Nanobody variants against a Neolewinella agarilytica T9SS type A sorting domain-containing protein

The starting design is a 117-residue nanobody that sits on a patch of strands and an adjoining loop of its target, a T9SS type A sorting domain-containing protein from Neolewinella agarilytica. Nothing here was tested at the bench: all structures and effects on binding are computed.

Target: MIPNPATNQIAIDGTSIGTTIRIMDLQGRILLQRKAGHQREILKLGKLKPGVYIVSMHSPDGTSQTERLIIQ

Starting design: QVQLQESGGGLVQPGGSLRLSCAASGSIGRILLNGWYRQAPGKQRELVAAIWSDGATIYADSVKGRFTISRDNAKNTVYLQMNSLKPEDTAVYYCTAFLVRDSRFYWGQGTQVTVSS

Backbone model:
């Protein structure tokens, strides 16, 4: 997931097709959600305020990955 | 099933201290973030403190320097040391855990903290 810290977008590599990508705040509210159609997904962050967020990726096979995202 | 159990709340005089504990049980797996939130009557729930799995911390401005969050990974327990308590700290305190496996937050039932003379 690059860049991190980010300003207006991030790229997520290695996504299985059908992976659900979510950006959440620290209260657990889902602010962005995308389903991956490619092994590289670009997410635009333009409406998110600077701060700290959680990015999760949940694959169709049931595996999950999560990372901290810093938006400047 | 995952459960979070808070303890350590109670009544304390202004200037006093309390230590809250939150023990996680069940099939937990990896935890990305633990947190403490509080809600006073008639107010919105607010973040008090959080600690990431790598040890990085976040504090609300209103508690910086007075409260300390810490975690015992071996016990899956998170703590909130609350010093120099003020009447405005009166609230129900909730612990949280974000589980990687489930990609979601879990919440405890809350523990009451009352700061009054």
């Amino acid at each position: 997931m690059i860049p991190n810290p980010a300003t207006n977008q991030i790229a997520i590599d290695g996504t299985s097709i059908g992976t659900t990508i979510r950006i959440m705040d620290l209260q657990g509210r889902i602010l962005l959600q995308r389903k991956a159609g490619h092994q590289r997904e670009i997410l635009k962050l333009g409406k998110l305020k600077p701060g700290v967020y959680i990015v999760s990726m949940h694959s169709p096979d049931g595996t999950s990955q999560t990372e901290r995202l810093i938006i400047q | 099933q995952v459960q979070l159990q808070e303890s350590g709340g109670g009544l304390v005089q202004p200037g006093g201290s309390l230590r809250l504990s939150c023990a996680a049980s069940g099939s937990i797996g990896r935890i990305l973030l633990n947190g403490w939130y509080r809600q006073a009557p008639g107010k919105q729930r607010e973040l008090v403190a959080a600690i990431w799995s790598d040890g990085a911390t976040i504090y609300a401005d209103s508690v910086k320097g007075r409260f300390t969050i810490s975690r015992d990974n071996a016990k899956n327990t998170v703590y909130l040391q609350m010093n120099s308590l003020k009447p405005e700290d009166t609230a129900v305190y909730y612990c949280t855990a974000f589980l990687v496996r489930d990609s979601r937050f879990y919440w405890g039932q809350g523990t009451q903290v009352t700061v009054s003379s």

Numbering runs sequentially along each chain, without an antibody scheme. In CDR1, L32 rests on target I54. In CDR2, W52 covers target L26, V52, I54 and R68, and D54 forms a salt bridge with that arginine. In CDR3, F98 meets target M24, I54 and T66, while F105 lies against target L26, Q27, G28 and I54. Framework Y37 hydrogen-bonds to the backbone of target L26 and touches the neighboring Q27. Each variant mutates the nanobody and is compared with the parent, the best design so far.

Variant 1. W52Y replaces the CDR2 tryptophan covering target L26, V52, I54 and R68. The predicted effect is strongly negative. No reliable pose emerges, so any explanation is tentative, but tyrosine's hydroxyl may be poorly accommodated on this largely nonpolar patch.

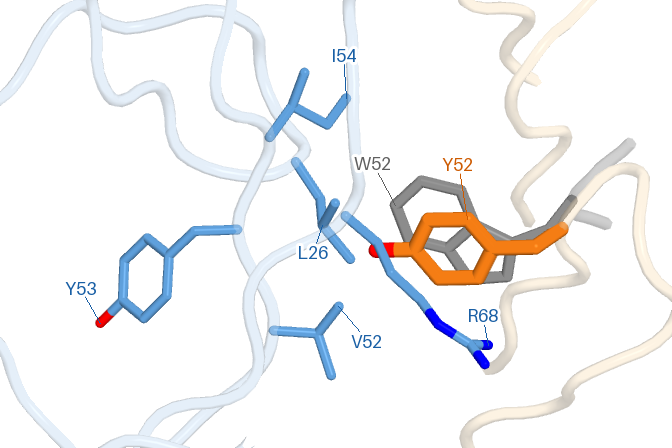
W52Y beside target L26, V52, I54 and R68, with the old side chain in gray, the new one in orange and target residues in blue. Dashes in these pictures mark polar contacts in a single prediction; some don't hold up in repeat predictions, and the text doesn't count them.

Variant 2. A56L enlarges a CDR2 alanine that only grazes target R68. Predicted binding is essentially unchanged, and the parent stays. Leucine does lie against the arginine, but this extra contact apparently adds little.

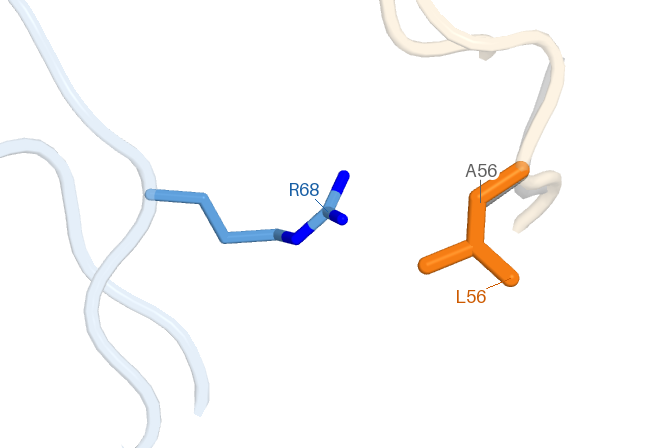
A56L next to target R68.

Variant 3. L33F alters a CDR1 leucine in faint contact with target L26 and I54. This is predicted to stabilize the complex, and the variant becomes the parent. The ring settles against target L26, probably filling hydrophobic space that leucine left open.

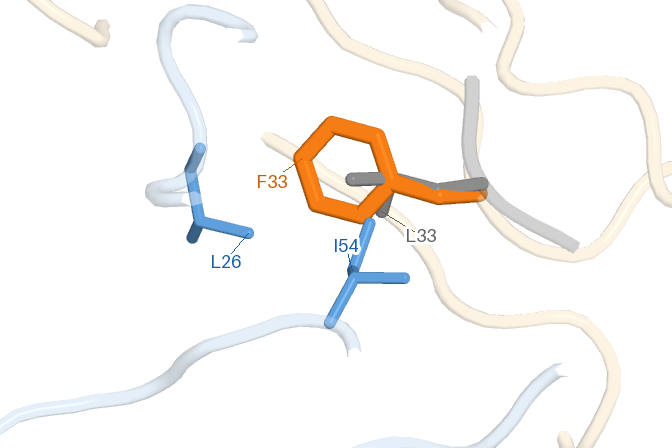
L33F with target L26 and I54.

Variant 4. R30S removes a CDR1 arginine that has no lasting contact with the target. The predicted effect is neutral, and the mutation is not kept. Serine makes no steady contact either, consistent with a position outside the interface.

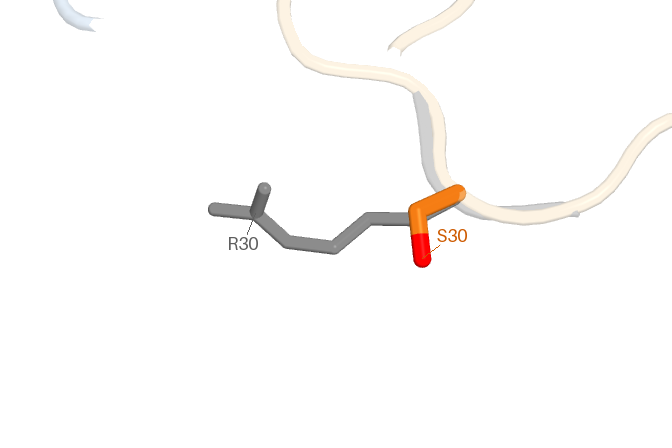
R30S, with no target residue near enough to draw.

Variant 5. W52D and F105V replace the tryptophan over target L26, V52, I54 and R68 and the CDR3 phenylalanine on target L26, G28 and I54. The pair is predicted to bind far worse, with no dependable placement. Losing both rings while putting a charge on a hydrophobic surface is a plausible cause, though the mutations cannot be judged separately.

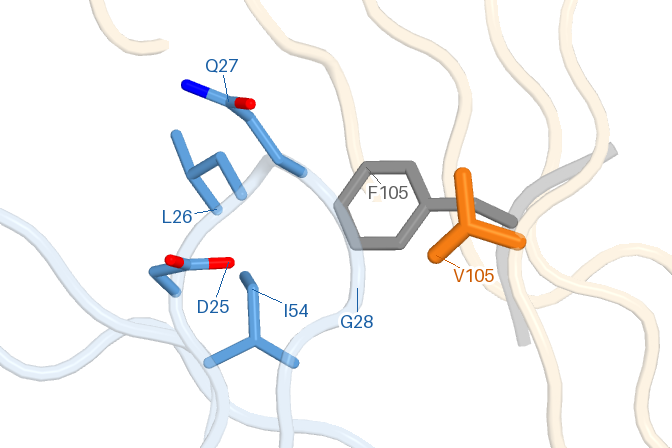
F105V with target L26, Q27, G28 and I54.

Variant 6. D54Y changes the aspartate paired with target R68, and F98M changes the ring on target M24, I54 and T66. Together they are predicted to destabilize the complex severely. The pose becomes uncertain, perhaps through loss of the salt bridge, of the rigid aromatic packing, or of both.

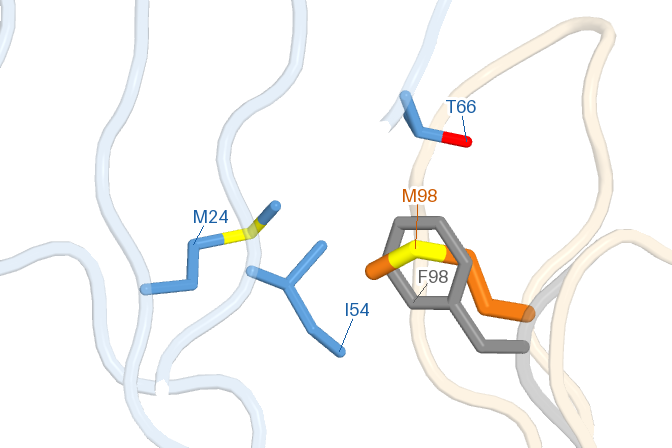
F98M with target M24, I54 and T66.

Variant 7. F105L puts an aliphatic side chain in place of the ring on target L26, G28 and I54. The variant is predicted to bind about as well as the parent, which is retained. Leucine touches target Q27 instead, and target I54 gains contact with binder F33 while losing it with binder W52. This rearrangement may compensate for the missing ring.

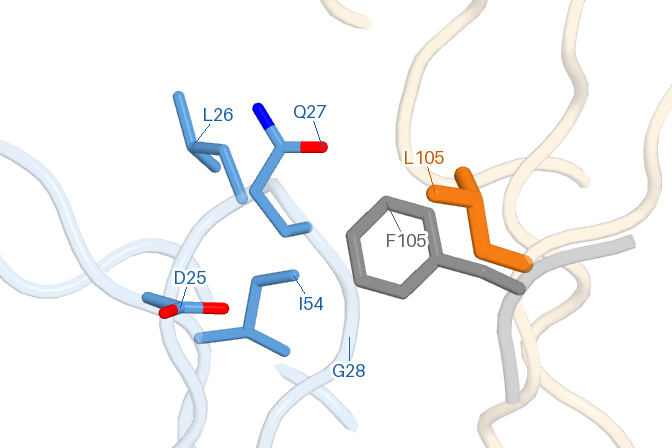
F105L with target L26, Q27, G28 and I54.

Variant 8. W52F shrinks the ring over target L26, V52, I54 and R68, while S103G removes a CDR3 side chain that touches and hydrogen-bonds to target H58. The predicted effect is negative. F52 keeps only target V52 and R68, G103 just brushes target M24 and H58, and binder I58 comes onto target V52. Thinner coverage of target L26 and I54 may be responsible, but neither mutation is isolated here.

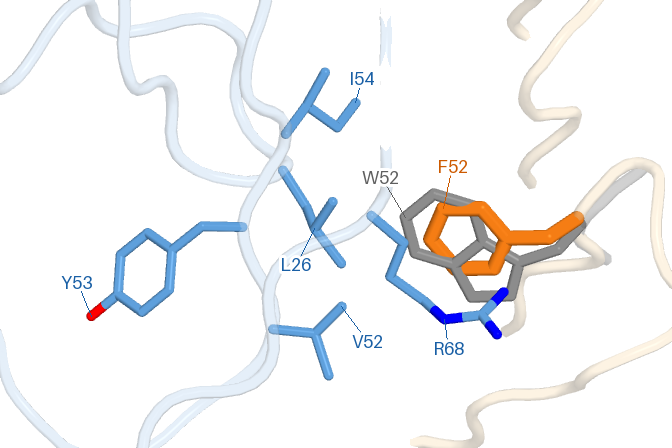
W52F with target L26, V52, I54 and R68.

Variant 9. W52Y now accompanies F105I, changing the residues that share target L26 and I54. Predicted binding is much worse, and no trustworthy pose results. W52Y alone had a similar effect, so it could account for this one, leaving the influence of F105I unknown.

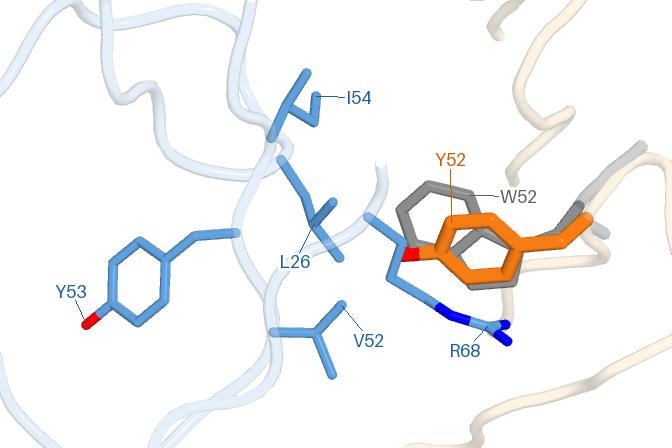
W52Y with target L26, V52, I54 and R68.

Variant 10. A56R places a long, charged side chain where alanine skims target R68. It is predicted to destabilize the complex. The new arginine lies against the target's, bringing like charges together. Since leucine was tolerated here, repulsion is a likelier cause than bulk.

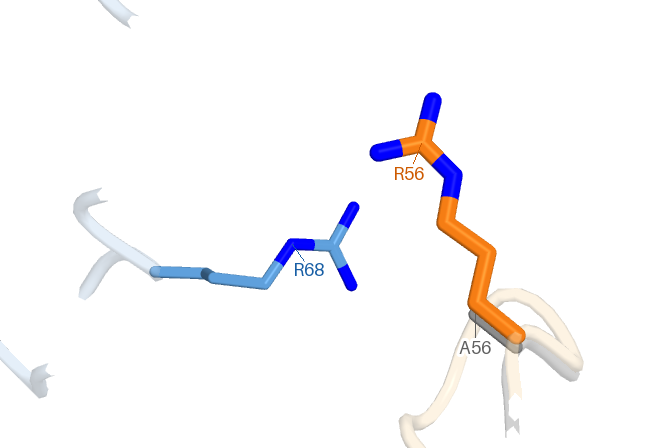
A56R next to target R68.

Variant 11. I58Q alters a CDR2 isoleucine that brushes target L26, and S103Q alters the serine bonded to target H58. There is no appreciable predicted effect, and neither is kept. Q58 only skims target L26 and V52, while Q103 hydrogen-bonds to the backbone of target M57 and Q65 and rests on target S64. The new bonds may merely offset the one lost.

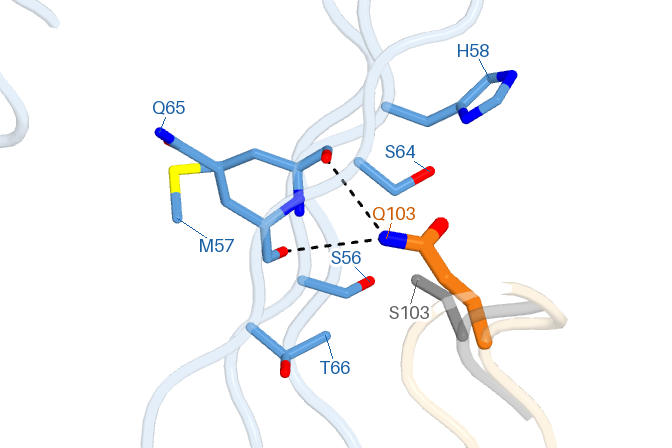
S103Q with target M57, H58, S64 and Q65.

Variant 12. R101V replaces a CDR3 arginine in slight contact with target S64, and F105Y adds a hydroxyl to the ring on target L26, G28 and I54. The variant is predicted to bind worse. V101 makes a backbone hydrogen bond to target S64, while Y105 bonds to the backbone of target L26 and stays on G28. Binder F33 gains target I54 and binder L47 gains target L26, but both W52 and Y105 of the binder are now off target I54. Weaker hydrophobic packing may outweigh the new bonds, though either mutation could be responsible.

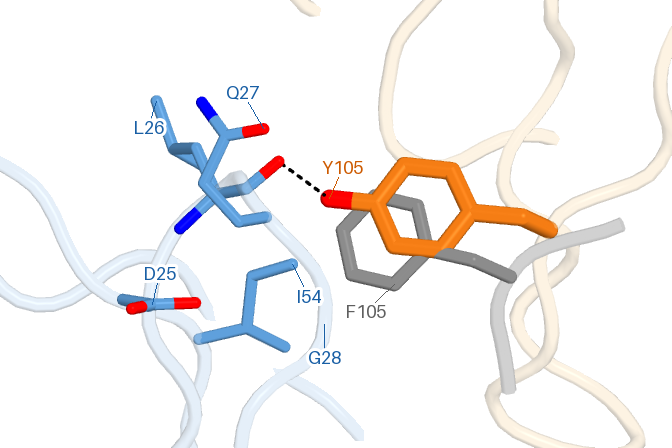
F105Y with target L26, Q27, G28 and I54.

Variant 13. L32M lengthens the CDR1 residue resting on target I54. The predicted effect is neutral, so the parent stands. Methionine moves to target T66, E67 and R68, and binder R101 gains a backbone hydrogen bond to target S64. Leaving target I54 may cancel these gains.

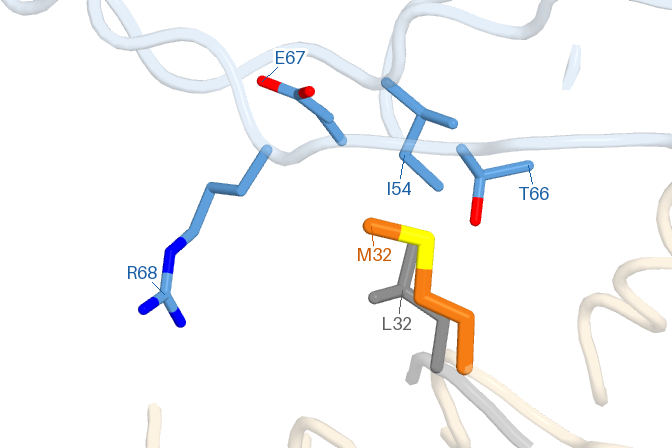
L32M with target I54, T66, E67 and R68.

Variant 14. D54K reverses the charge of the residue that pairs with target R68. The predicted effect is negative. Lysine finds no steady partner, although binder R101 again bonds through its backbone to target S64. The lost salt bridge is the probable cause.

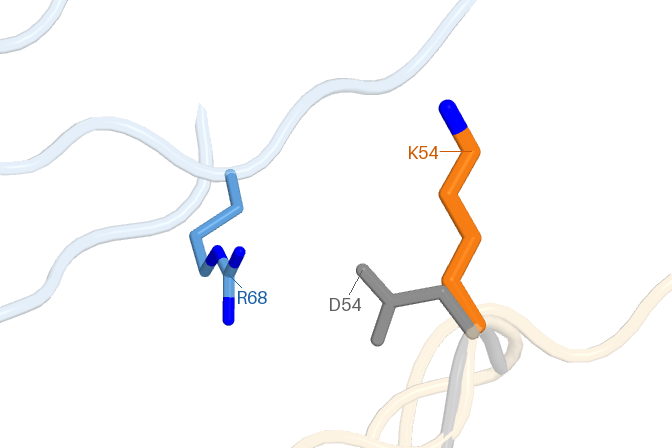
D54K near target R68.

Variant 15. D102E extends a CDR3 aspartate with no persistent target contact. Predicted stability stays about level, and the mutation is dropped. Glutamate only grazes target H58, and binder Y37 gains packing on target L26, apparently too little to matter.

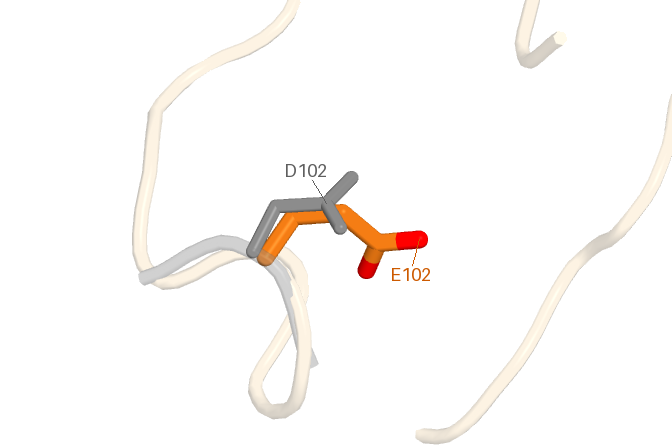
D102E, with no target residue within drawing range.

Variant 16. L32F and W52F change the leucine on target I54 and the tryptophan over target L26, V52, I54 and R68. The pair is predicted to bind better, and both mutations enter the parent. F32 holds target I54 while also reaching T66, E67 and R68, and F52 sits on target V52 and R68. Binder F33, I58 and W107 gain target I54, V52 and Q27, respectively. The larger residue at 32 may complement the smaller one at 52, which would fit variant 8, but neither is tested alone.

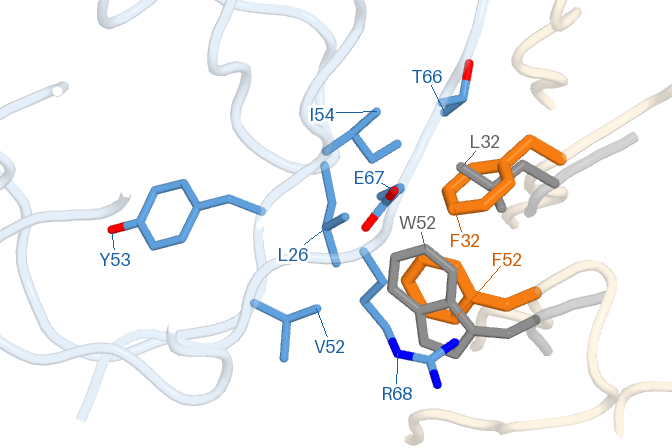
L32F and W52F with target V52, I54, T66, E67 and R68.

Variant 17. S103G removes the serine side chain, which in this parent hydrogen-bonds to target S64. The predicted effect is positive, and this variant becomes the parent. Glycine lightly touches target M24, S56 and H58, binder R101 gains a backbone hydrogen bond to target H58, and binder F105 and W107 leave target Q27. Glycine's flexibility may let CDR3 settle against the strands. The contrast with variant 8 suggests that the surrounding residues matter.

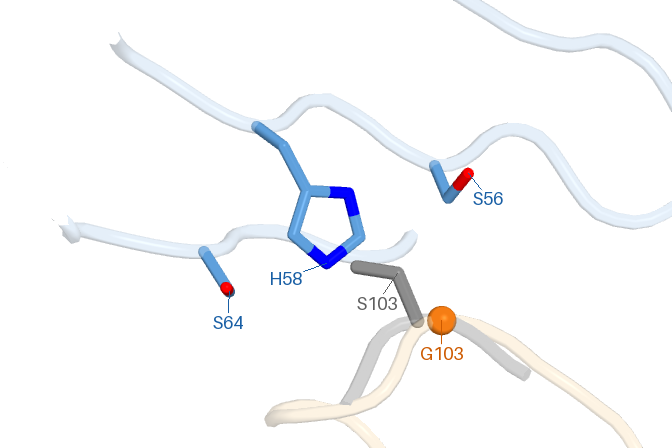
S103G with target S56, H58 and S64.

Variant 18. V100L enlarges the CDR3 valine resting on target S64. This is predicted to destabilize the complex. Leucine shifts to target T66, and binder R101 loses its backbone bonds to target H58 and S64. Binder F52 regains target L26, and binder F105 and W107 return to target Q27, but these contacts seemingly cannot repay a displaced CDR3 backbone.

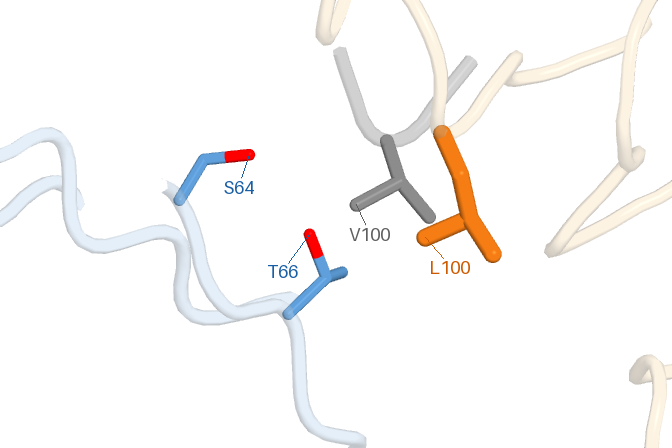
V100L with target S64 and T66.

Variant 19. I58L swaps the isoleucine on target V52 for its isomer. The variant is predicted to bind much like the parent, which remains in place. Leucine makes the same contact, suggesting that either shape fits.

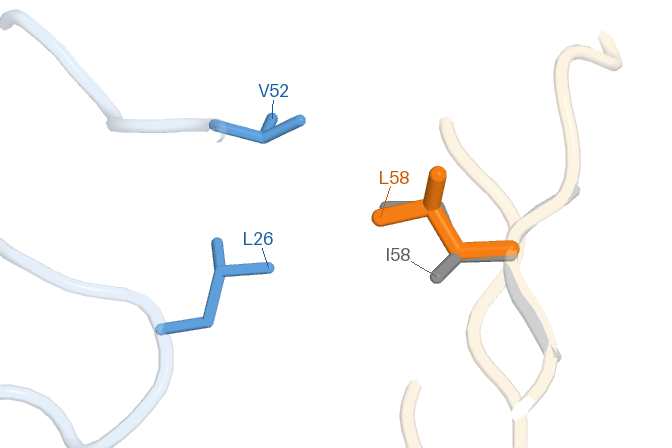
I58L with target L26 and V52.

The best design overall is variant 17, carrying L32F, L33F, W52F and S103G. It is predicted to bind far better than the starting design, with a confidently modelled interface.

Final design: QVQLQESGGGLVQPGGSLRLSCAASGSIGRIFFNGWYRQAPGKQRELVAAIFSDGATIYADSVKGRFTISRDNAKNTVYLQMNSLKPEDTAVYYCTAFLVRDGRFYWGQGTQVTVSS

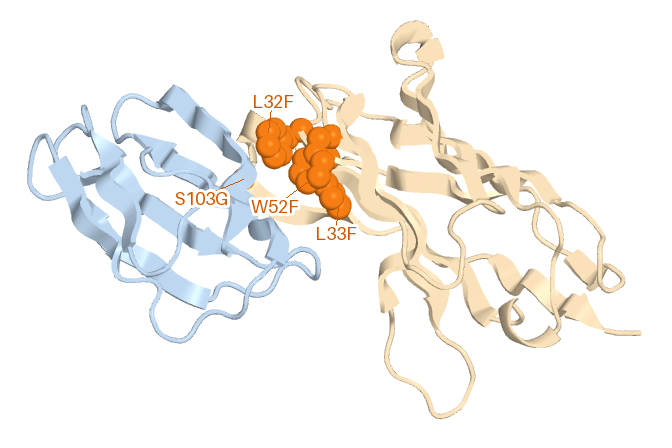
The final complex, with the target in pale blue, the binder in pale orange and side chains that differ from the start as orange spheres.

The predictions favor nonpolar, largely aromatic coverage of target M24, L26, V52 and I54. Binder F32, F33, F52, F98 and F105 supply it, helped by isoleucine or leucine at 58. Phenylalanine at 52 is favored only in company with F32, and leucine is tolerated at 105 in an earlier parent. Binder Y37 keeps its hydrogen bond to the target L26 backbone throughout the step from starting to final design, though it is never varied. Target R68 favors an acidic partner at binder position 54. Near target H58 and S64, the models prefer valine at binder position 100 and glycine at 103, which appear to let the binder's R101 backbone form hydrogen bonds. They argue against tyrosine at binder position 52, leucine at 100 and positive charge at 54 or 56, and against the paired losses of W52 with F105 or D54 with F98. Added contacts alone are no guarantee of better predicted binding, especially when they displace existing ones.